Biochemist: The target is a nucleic acid-binding protein from Actinomycetes: MAATYDFPSDLLAGQEELHQVRAELSALLKRLPWSVEPLDGFSDDNGWRKIERPASPGWTEDEQAEVEKLRRREHELAVFVSTHRYWAELTGSDRVHARSALKHSPESADGAGEEASP

The starting binder is: GIKKIISKYDSEDEVINAVKKIVKELEKLGVKIDDDDVELDYEHSPDTGVMVEINQSLNDKGPNIVVIFVDVKVTDKSKKKPEYILTMTIIN

A model of the two together, with the target as the first chain:
């Protein structure tokens, strides 16, 4: 919690939702097979990294749609946050530091910033 | 505007290295990239839509913020072997 910047509430809410969407997307992807299309498994050892993938049944249409929905929202929020006019109010290193502080503010401090606000 | 650059790779290592190279080139341009902006989860495979978001102001002169999404998709375009498609979407 390095709140040396007074972020507008909509910018804070956007960043918080972005974190939530990314977490939901990550959790969903971890439950899905490794490939969208059905593929045979394979095992490959190229001498510096061993890769092993089981056979994949692919994703259902509903699973693909849910991932697409989350990615679309992720892209929308990332654009909203990055193009917010608040950034034009800052100059020099303050802009860089403020962007980093926004990304790490409530969620980095503890449980105080975990998607508790809309 | 929006610009998309599409690259194709035959192996997971190649596409992972391509993403790392993109990140490295952005750092050379002075982009400050946070570890939280680069997420690769190849324990689950790039086809699960590993997203690398690089969201950084490139300088301090007006609105000069570039949003870059790097998507990796694993497909089977031929004989049941994976093909890794990297799409870099640049929004500025």
């Amino acid at each position: 919690m390095a709140a040396t910047y007074d972020f507008p509430s909509d910018l804070l809410a956007g960043q918080e939702e972005l974190h939530q969407v990314r977490a939901e997307l990550s959790a969903l992807l971890k439950r899905l097979p490794w490939s969208v299309e059905p593929l045979d498994g394979f095992s490959d050892d190229n001498g510096w990294r061993k890769i092993e993938r089981p056979a994949s049944p692919g994703w259902t249409e509903d699973e693909q749609a849910e991932v697409e929905k989350l990615r679309r929202r992720e892209h929308e929020l990332a654009v909203f946050v990055s193009t917010h006019r608040y950034w034009a109010e800052l100059t020099g290193s303050d802009r860089v530091h403020a962007r980093s502080a926004l990304k790490h503010s409530p969620e980095s401090a503890d449980g105080a910033g975990e998607e508790a606000s809309p | 505007g929006i610009k998309k650059i599409i690259s194709k790779y035959d192996s997971e290592d190649e596409v992972i290295n391509a993403v790392k190279k993109i990140v490295k080139e952005l750092e050379k341009l002075g982009v400050k990239i946070d570890d939280d902006d680069v997420e690769l989860d190849y324990e689950h495979s790039p086809d699960t839509g590993v997203m690398v978001e690089i969201n950084q102001s490139l300088n301090d002169k007006g609105p000069n913020i570039v949003v870059i999404f790097v998507d990796v998709k694993v497909t089977d375009k031929s004989k049941k072997k994976p093909e890794y498609i990297l799409t870099m979407t640049i929004i500025n």

All structures and binding effects here are computed, not measured.

What does Pro82→Asp do to the binder?

Structural biologist: Pro82, in strand 4, rests against target Trp34 and Phe42. Predicted affinity falls, so the starting binder remains the incumbent. The mutant cannot be placed reliably, but a carboxylate probably suits that aromatic patch poorly.

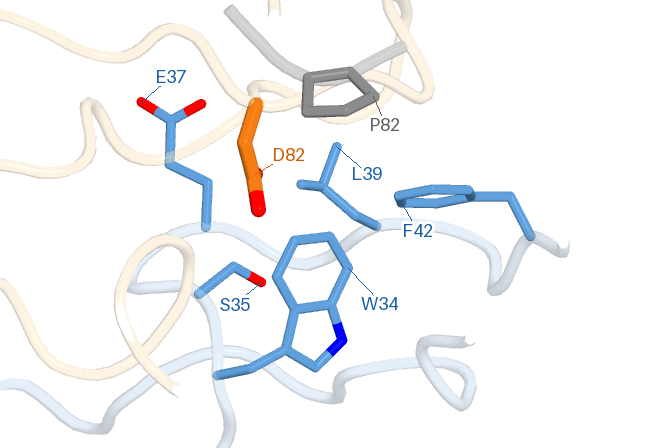
Pro82→Asp overlaid on the earlier pose near target Trp34 and Phe42, with the old side chain gray, the new orange and target residues blue. Throughout, dashed lines are the polar contacts of just the one model drawn; the description keeps to bonds found in a majority of the models.

Biochemist: And Ile54→Lys + Phe69→Asp?

Structural biologist: Loop residue Ile54 has no steady partner; Phe69, in strand 3, lies against target His75 and Ala78. Predicted affinity rises sharply, making this the incumbent. The binder shifts: Asp69 forms a salt bridge with target Arg71, despite the target's nearby Glu74, while Lys54 grazes target Arg95. The bridge may help, but neither substitution is isolated.

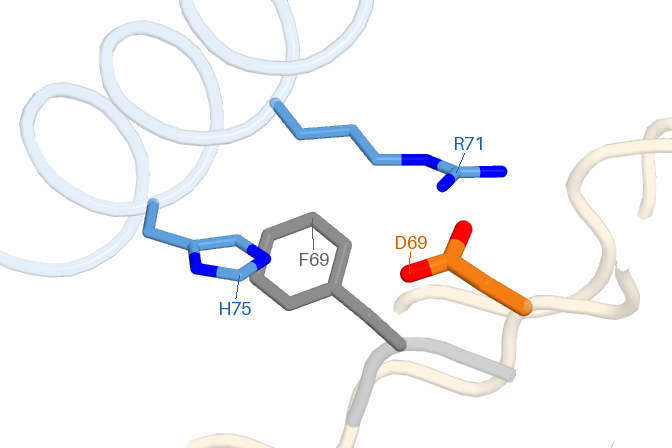
Phe69→Asp near target Arg71 and His75, with the old binder overlaid on the new pose.

Biochemist: What about Ile65→Gln?

Structural biologist: Ile65, in strand 3, nestles against target Ala78, Val79 and Ser82. Glutamine is predicted to destabilize the complex severely. No reliable pose emerges; a polar amide likely fits this largely nonpolar helical surface badly.

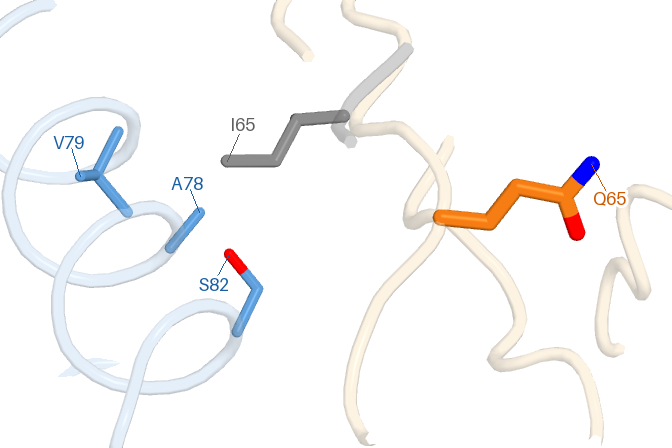
Ile65→Gln overlaid on the earlier pose beside target Ala78, Val79 and Ser82.

Biochemist: Glu12→Tyr + Asp71→Tyr?

Structural biologist: Glu12, in helix 1, pairs with target Arg49 and Arg53 and touches Ile51; binder Asp71, in strand 3, pairs with target Arg71. The mutant is predicted to bind more weakly. Tyr12 keeps only target Ile51, while Tyr71 meets target Trp59 and Val67 and hydrogen-bonds to Arg71. Added packing apparently cannot replace the salt bridges.

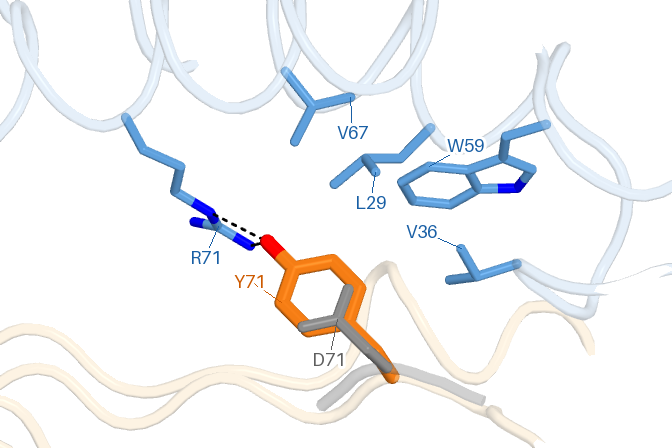
Asp71→Tyr among target Trp59, Val67 and Arg71.

Biochemist: How does Asp47→Ala fare?

Structural biologist: Loop residue Asp47 only brushes target Leu29 and Lys30. The substitution is computed to be favorable and joins the incumbent. Alanine settles against that leucine, plausibly a better neighbor for a methyl group than for a charge.

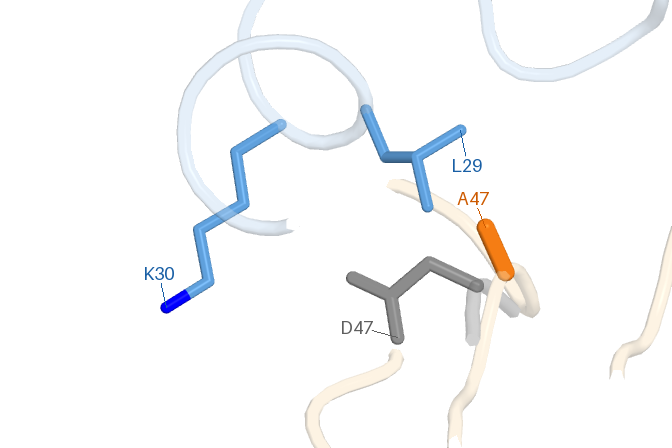
Asp47→Ala beside target Leu29 and Lys30.

Biochemist: Asp13→Asn + Pro46→Ala + Ser57→Tyr + Asp69→Met?

Structural biologist: Asp13 engages target Asn46, Trp48 and Arg49; Pro46 lacks a steady partner; Ser57's backbone hydrogen-bonds to target Arg95; Asp69 pairs with target Arg71. Predicted affinity falls steeply. Without a dependable pose, removing two acids that paired with arginines is only a plausible explanation.

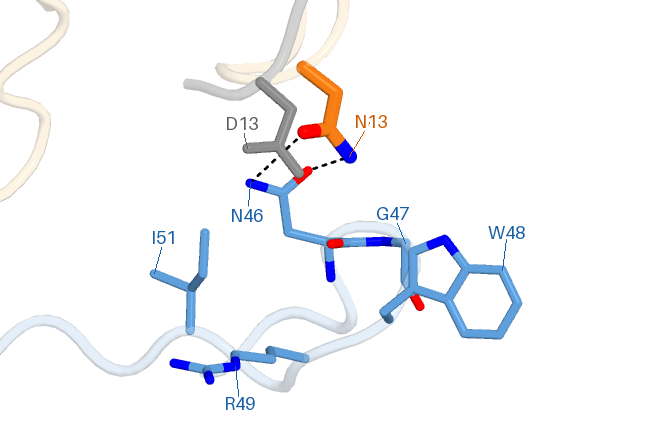
Asp13→Asn near target Asn46, Trp48 and Arg49.

Biochemist: What happens with Glu53→Asp + Asp76→Lys?

Structural biologist: Glu53, in strand 2, touches target Ser82 and bridges to Arg99; the binder's Asp76 now makes no lasting contact. Predicted affinity is essentially unchanged, and the incumbent stays. Asp53 keeps both partners and Lys76 finds none, suggesting either acid serves at 53.

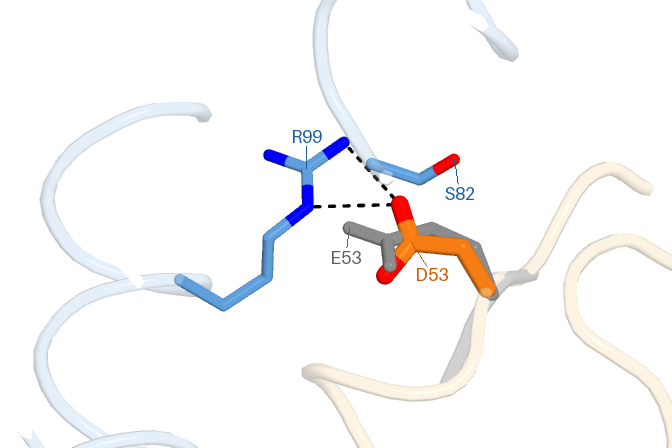
Glu53→Asp beside target Ser82 and Arg99.

Biochemist: Pro46→Val + Asp71→Gln + Lys73→Asn + Val74→Lys?

Structural biologist: Pro46 is unengaged. Along strand 3, Asp71 pairs with target Arg71, Lys73 touches target Val36, and Val74 meets target Glu37 and Leu39. The combination is computed to be unfavorable. Val46 gains nonpolar contacts and Gln71 and Asn73 touch target Val36, but the salt bridge disappears, as does position 74's backbone hydrogen bond to target Glu37. Those losses may outweigh the gains.

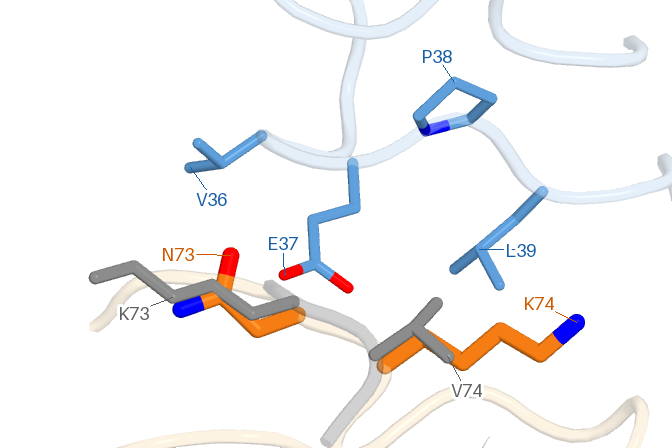
Val74→Lys and Lys73→Asn along target Val36, Glu37 and Leu39.

Biochemist: And Glu12→Ile + Ser45→Phe + Asn55→Thr + Lys81→Ile?

Structural biologist: Glu12 holds target Arg49 and Arg53. In the loops, Ser45 touches target Trp34, Asn55 hydrogen-bonds to target Ser82's backbone, and Lys81 skims target Leu39. This mutant is predicted to bind far more weakly. Ile12 loses the salt bridges and Thr55 the hydrogen bond, both plausible costs; Phe45 makes only glancing contacts, and Ile81 none that persist.

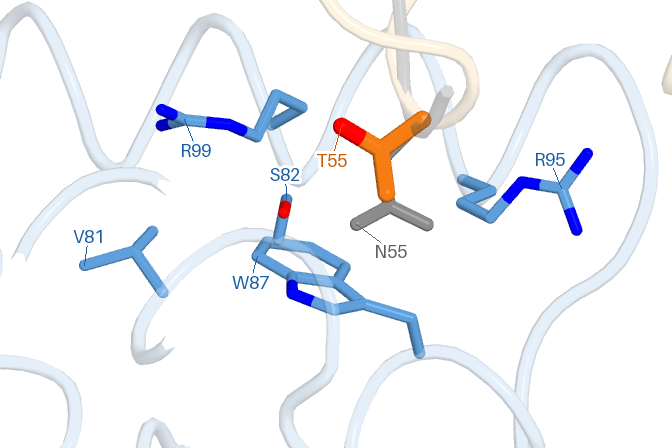
Asn55→Thr among target Ser82, Trp87 and Arg99.

Biochemist: Glu12→Gln + Met51→Tyr + Ser57→Asp + Val74→Phe?

Structural biologist: Met51, in strand 2, lies against target Arg22, Glu74 and Ala78; the others have the partners already described. The set is predicted to destabilize the complex greatly. Gln12 manages only a hydrogen bond to target Arg53, Tyr51 loses target Glu74, and Asp57 and Phe74 lose their backbone hydrogen bonds. The missing charge at 12 is again a suspect.

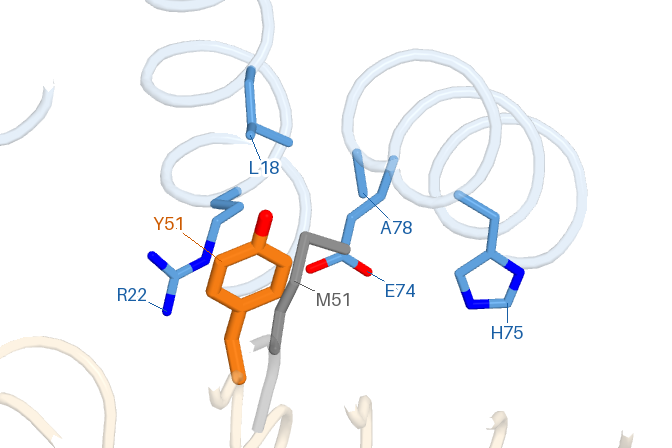
Met51→Tyr near target Arg22, Glu74 and Ala78.

Biochemist: What of Asp34→Glu + Asp36→Ser + Glu53→Pro + Val72→Leu?

Structural biologist: The three acids engage target Lys103, His104 and Arg99, respectively. Val72 touches target Trp34 and Ser35 and pairs backbone to backbone with Val36. Predicted affinity falls a long way. Glu34 keeps its bridge, but Ser36 loses the histidine, Pro53 disengages and Leu72 loses the backbone pairing. Proline, lacking an amide hydrogen, may also disturb strand 2.

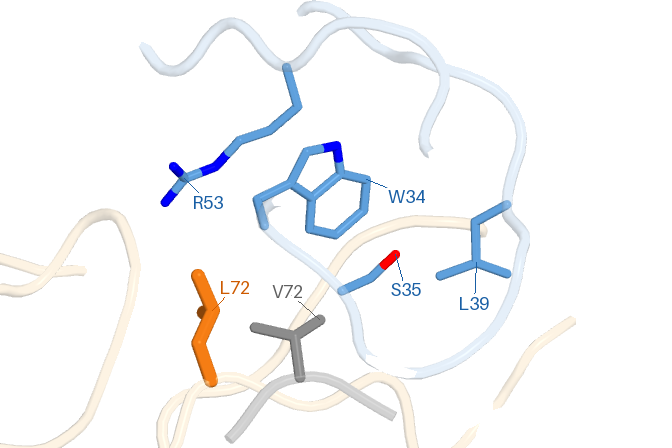
Val72→Leu near target Trp34, Ser35 and Arg53.

Biochemist: Asp41→Glu + Met51→Trp + Leu58→Val + Lys81→Val?

Structural biologist: Asp41 bridges to target Lys30, Met51 sits by target Ala78, Leu58 covers target Gly92, Ser93 and Val96, and Lys81 grazes target Leu39. Together the substitutions are computed to be unfavorable. Trp51 adds target Leu18 and Val81 changes little, but Glu41 disengages and Val58 keeps only target Val96. Reduced loop contact may be responsible.

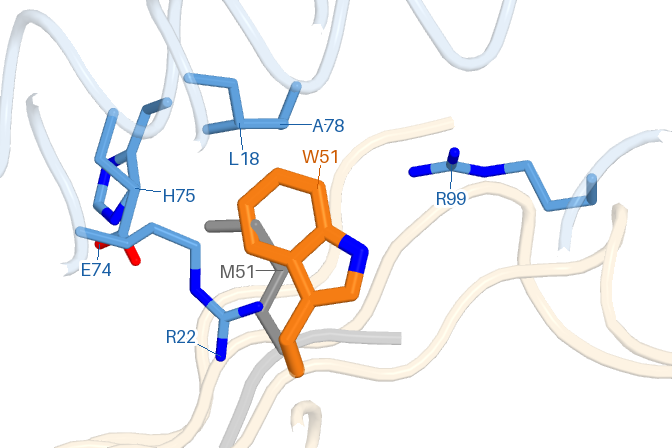
Met51→Trp among target Leu18, Arg22, Glu74 and Ala78.

Biochemist: How about Asp34→Glu + Glu53→Asp?

Structural biologist: These acids pair with target Lys103 and Arg99, respectively. Predicted affinity holds about level, leaving the incumbent in place. Both bridges survive, so charge seems to matter more than length here.

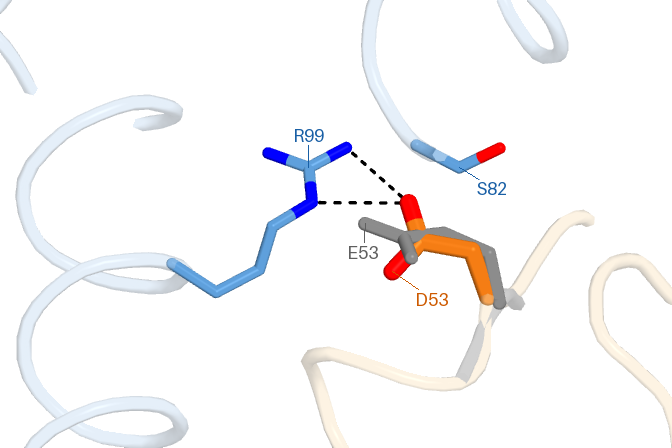
Glu53→Asp with target Ser82 and Arg99.

Biochemist: Glu53→Lys + Leu58→Arg + Val72→Ala + Lys77→Arg?

Structural biologist: The first three engage target Arg99, Val96 and Val36, respectively, while Lys77 brushes target Glu37. The mutant is predicted to bind much more weakly. Lys53 loses the bridge and approaches target Lys103, Arg58 leaves target Val96, Ala72 loses the backbone pairing, and Arg77 is unengaged. Charge repulsion probably compounds the lost contacts.

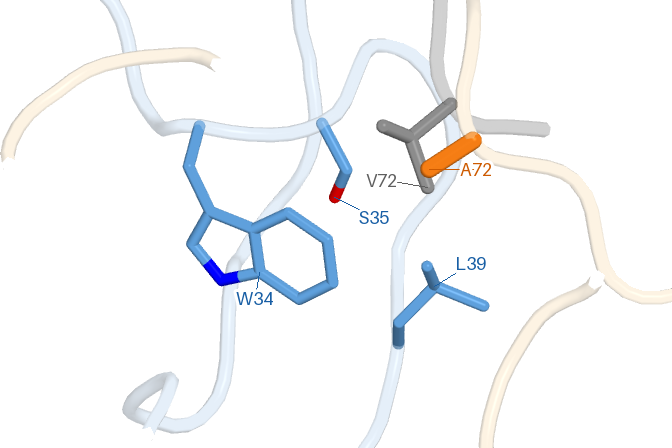
Val72→Ala near target Trp34, Ser35 and Leu39.

Biochemist: And Asp34→Glu alone?

Structural biologist: Asp34 reaches from its loop to target Lys103. Computed affinity hardly moves, so the incumbent stands. Glu34 retains the bridge and adds a hydrogen bond to target Ser100, apparently with no net benefit.

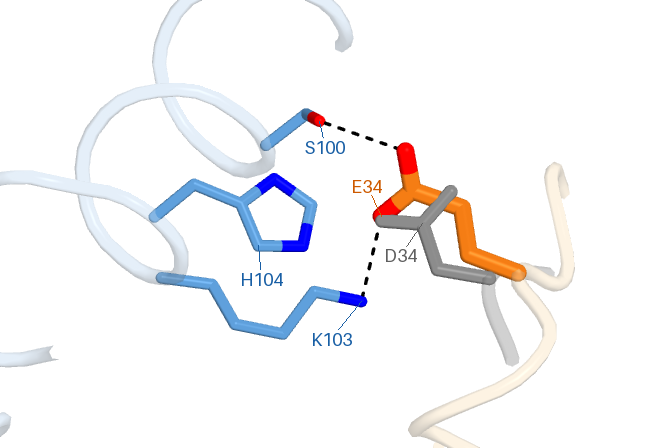
Asp34→Glu beside target Ser100, Lys103 and His104.

Biochemist: Asp34→Glu + Ser45→Ile + Glu53→Asp + Asp76→Lys?

Structural biologist: Asp34 and Glu53 pair with target Lys103 and Arg99, Ser45 touches target Trp34, and Asp76 is unengaged. This mutant is predicted to bind more tightly and becomes the incumbent. Both bridges persist, Ile45 grazes target Arg53, and Lys76 stays free. The other substitutions were neutral earlier, which points toward Ile45 or a combined effect, but the contacts don't explain the gain.

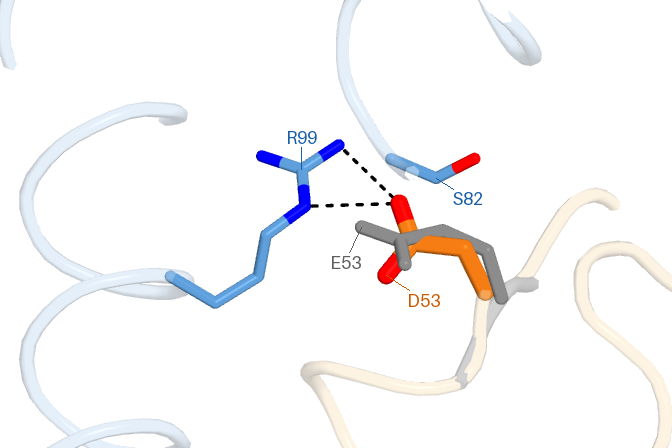
Glu53→Asp next to target Ser82 and Arg99.

Biochemist: Which design ranks highest overall?

Structural biologist: That one, which also carries Asp47→Ala + Ile54→Lys + Phe69→Asp and is predicted to bind far more tightly than the start: GIKKIISKYDSEDEVINAVKKIVKELEKLGVKIEDDDVELDYEHIPATGVMVDKNQSLNDKGPNIVVIDVDVKVTKKSKKKPEYILTMTIIN

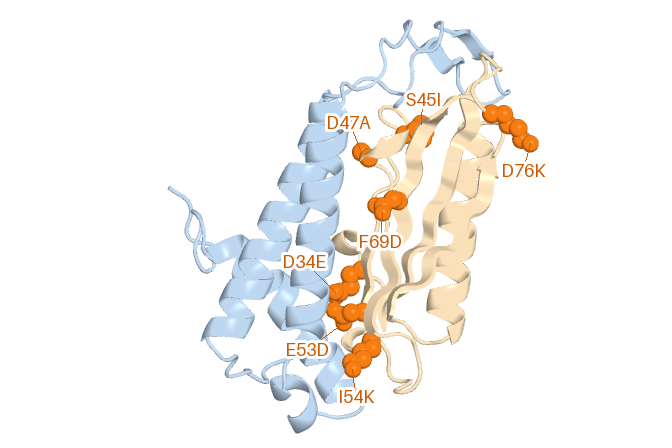
The whole complex, target pale blue and binder pale orange, with side chains differing from the start as orange spheres.

Biochemist: What does this target want from a binder?

Structural biologist: The predictions favor acids facing its basic residues: binder positions 12 and 13 at target Arg49, with 12 also reaching Arg53; 34 at Lys103; 53 at Arg99; and 69 and 71 at Arg71. Either aspartate or glutamate serves at 34 and 53.

They also favor nonpolar side chains on nonpolar patches: Ile65 on target Ala78 and Val79, Pro82 on target Trp34, and Ala47 near target Leu29. Single substitutions argue against glutamine at 65 and aspartate at 47 or 82. Less certainly, because the changes come in groups, the predictions discourage removing those salt bridges, enlarging binder Met51, replacing Asn55 or Leu58, or disturbing the backbone hydrogen bonds of Val72 and Val74.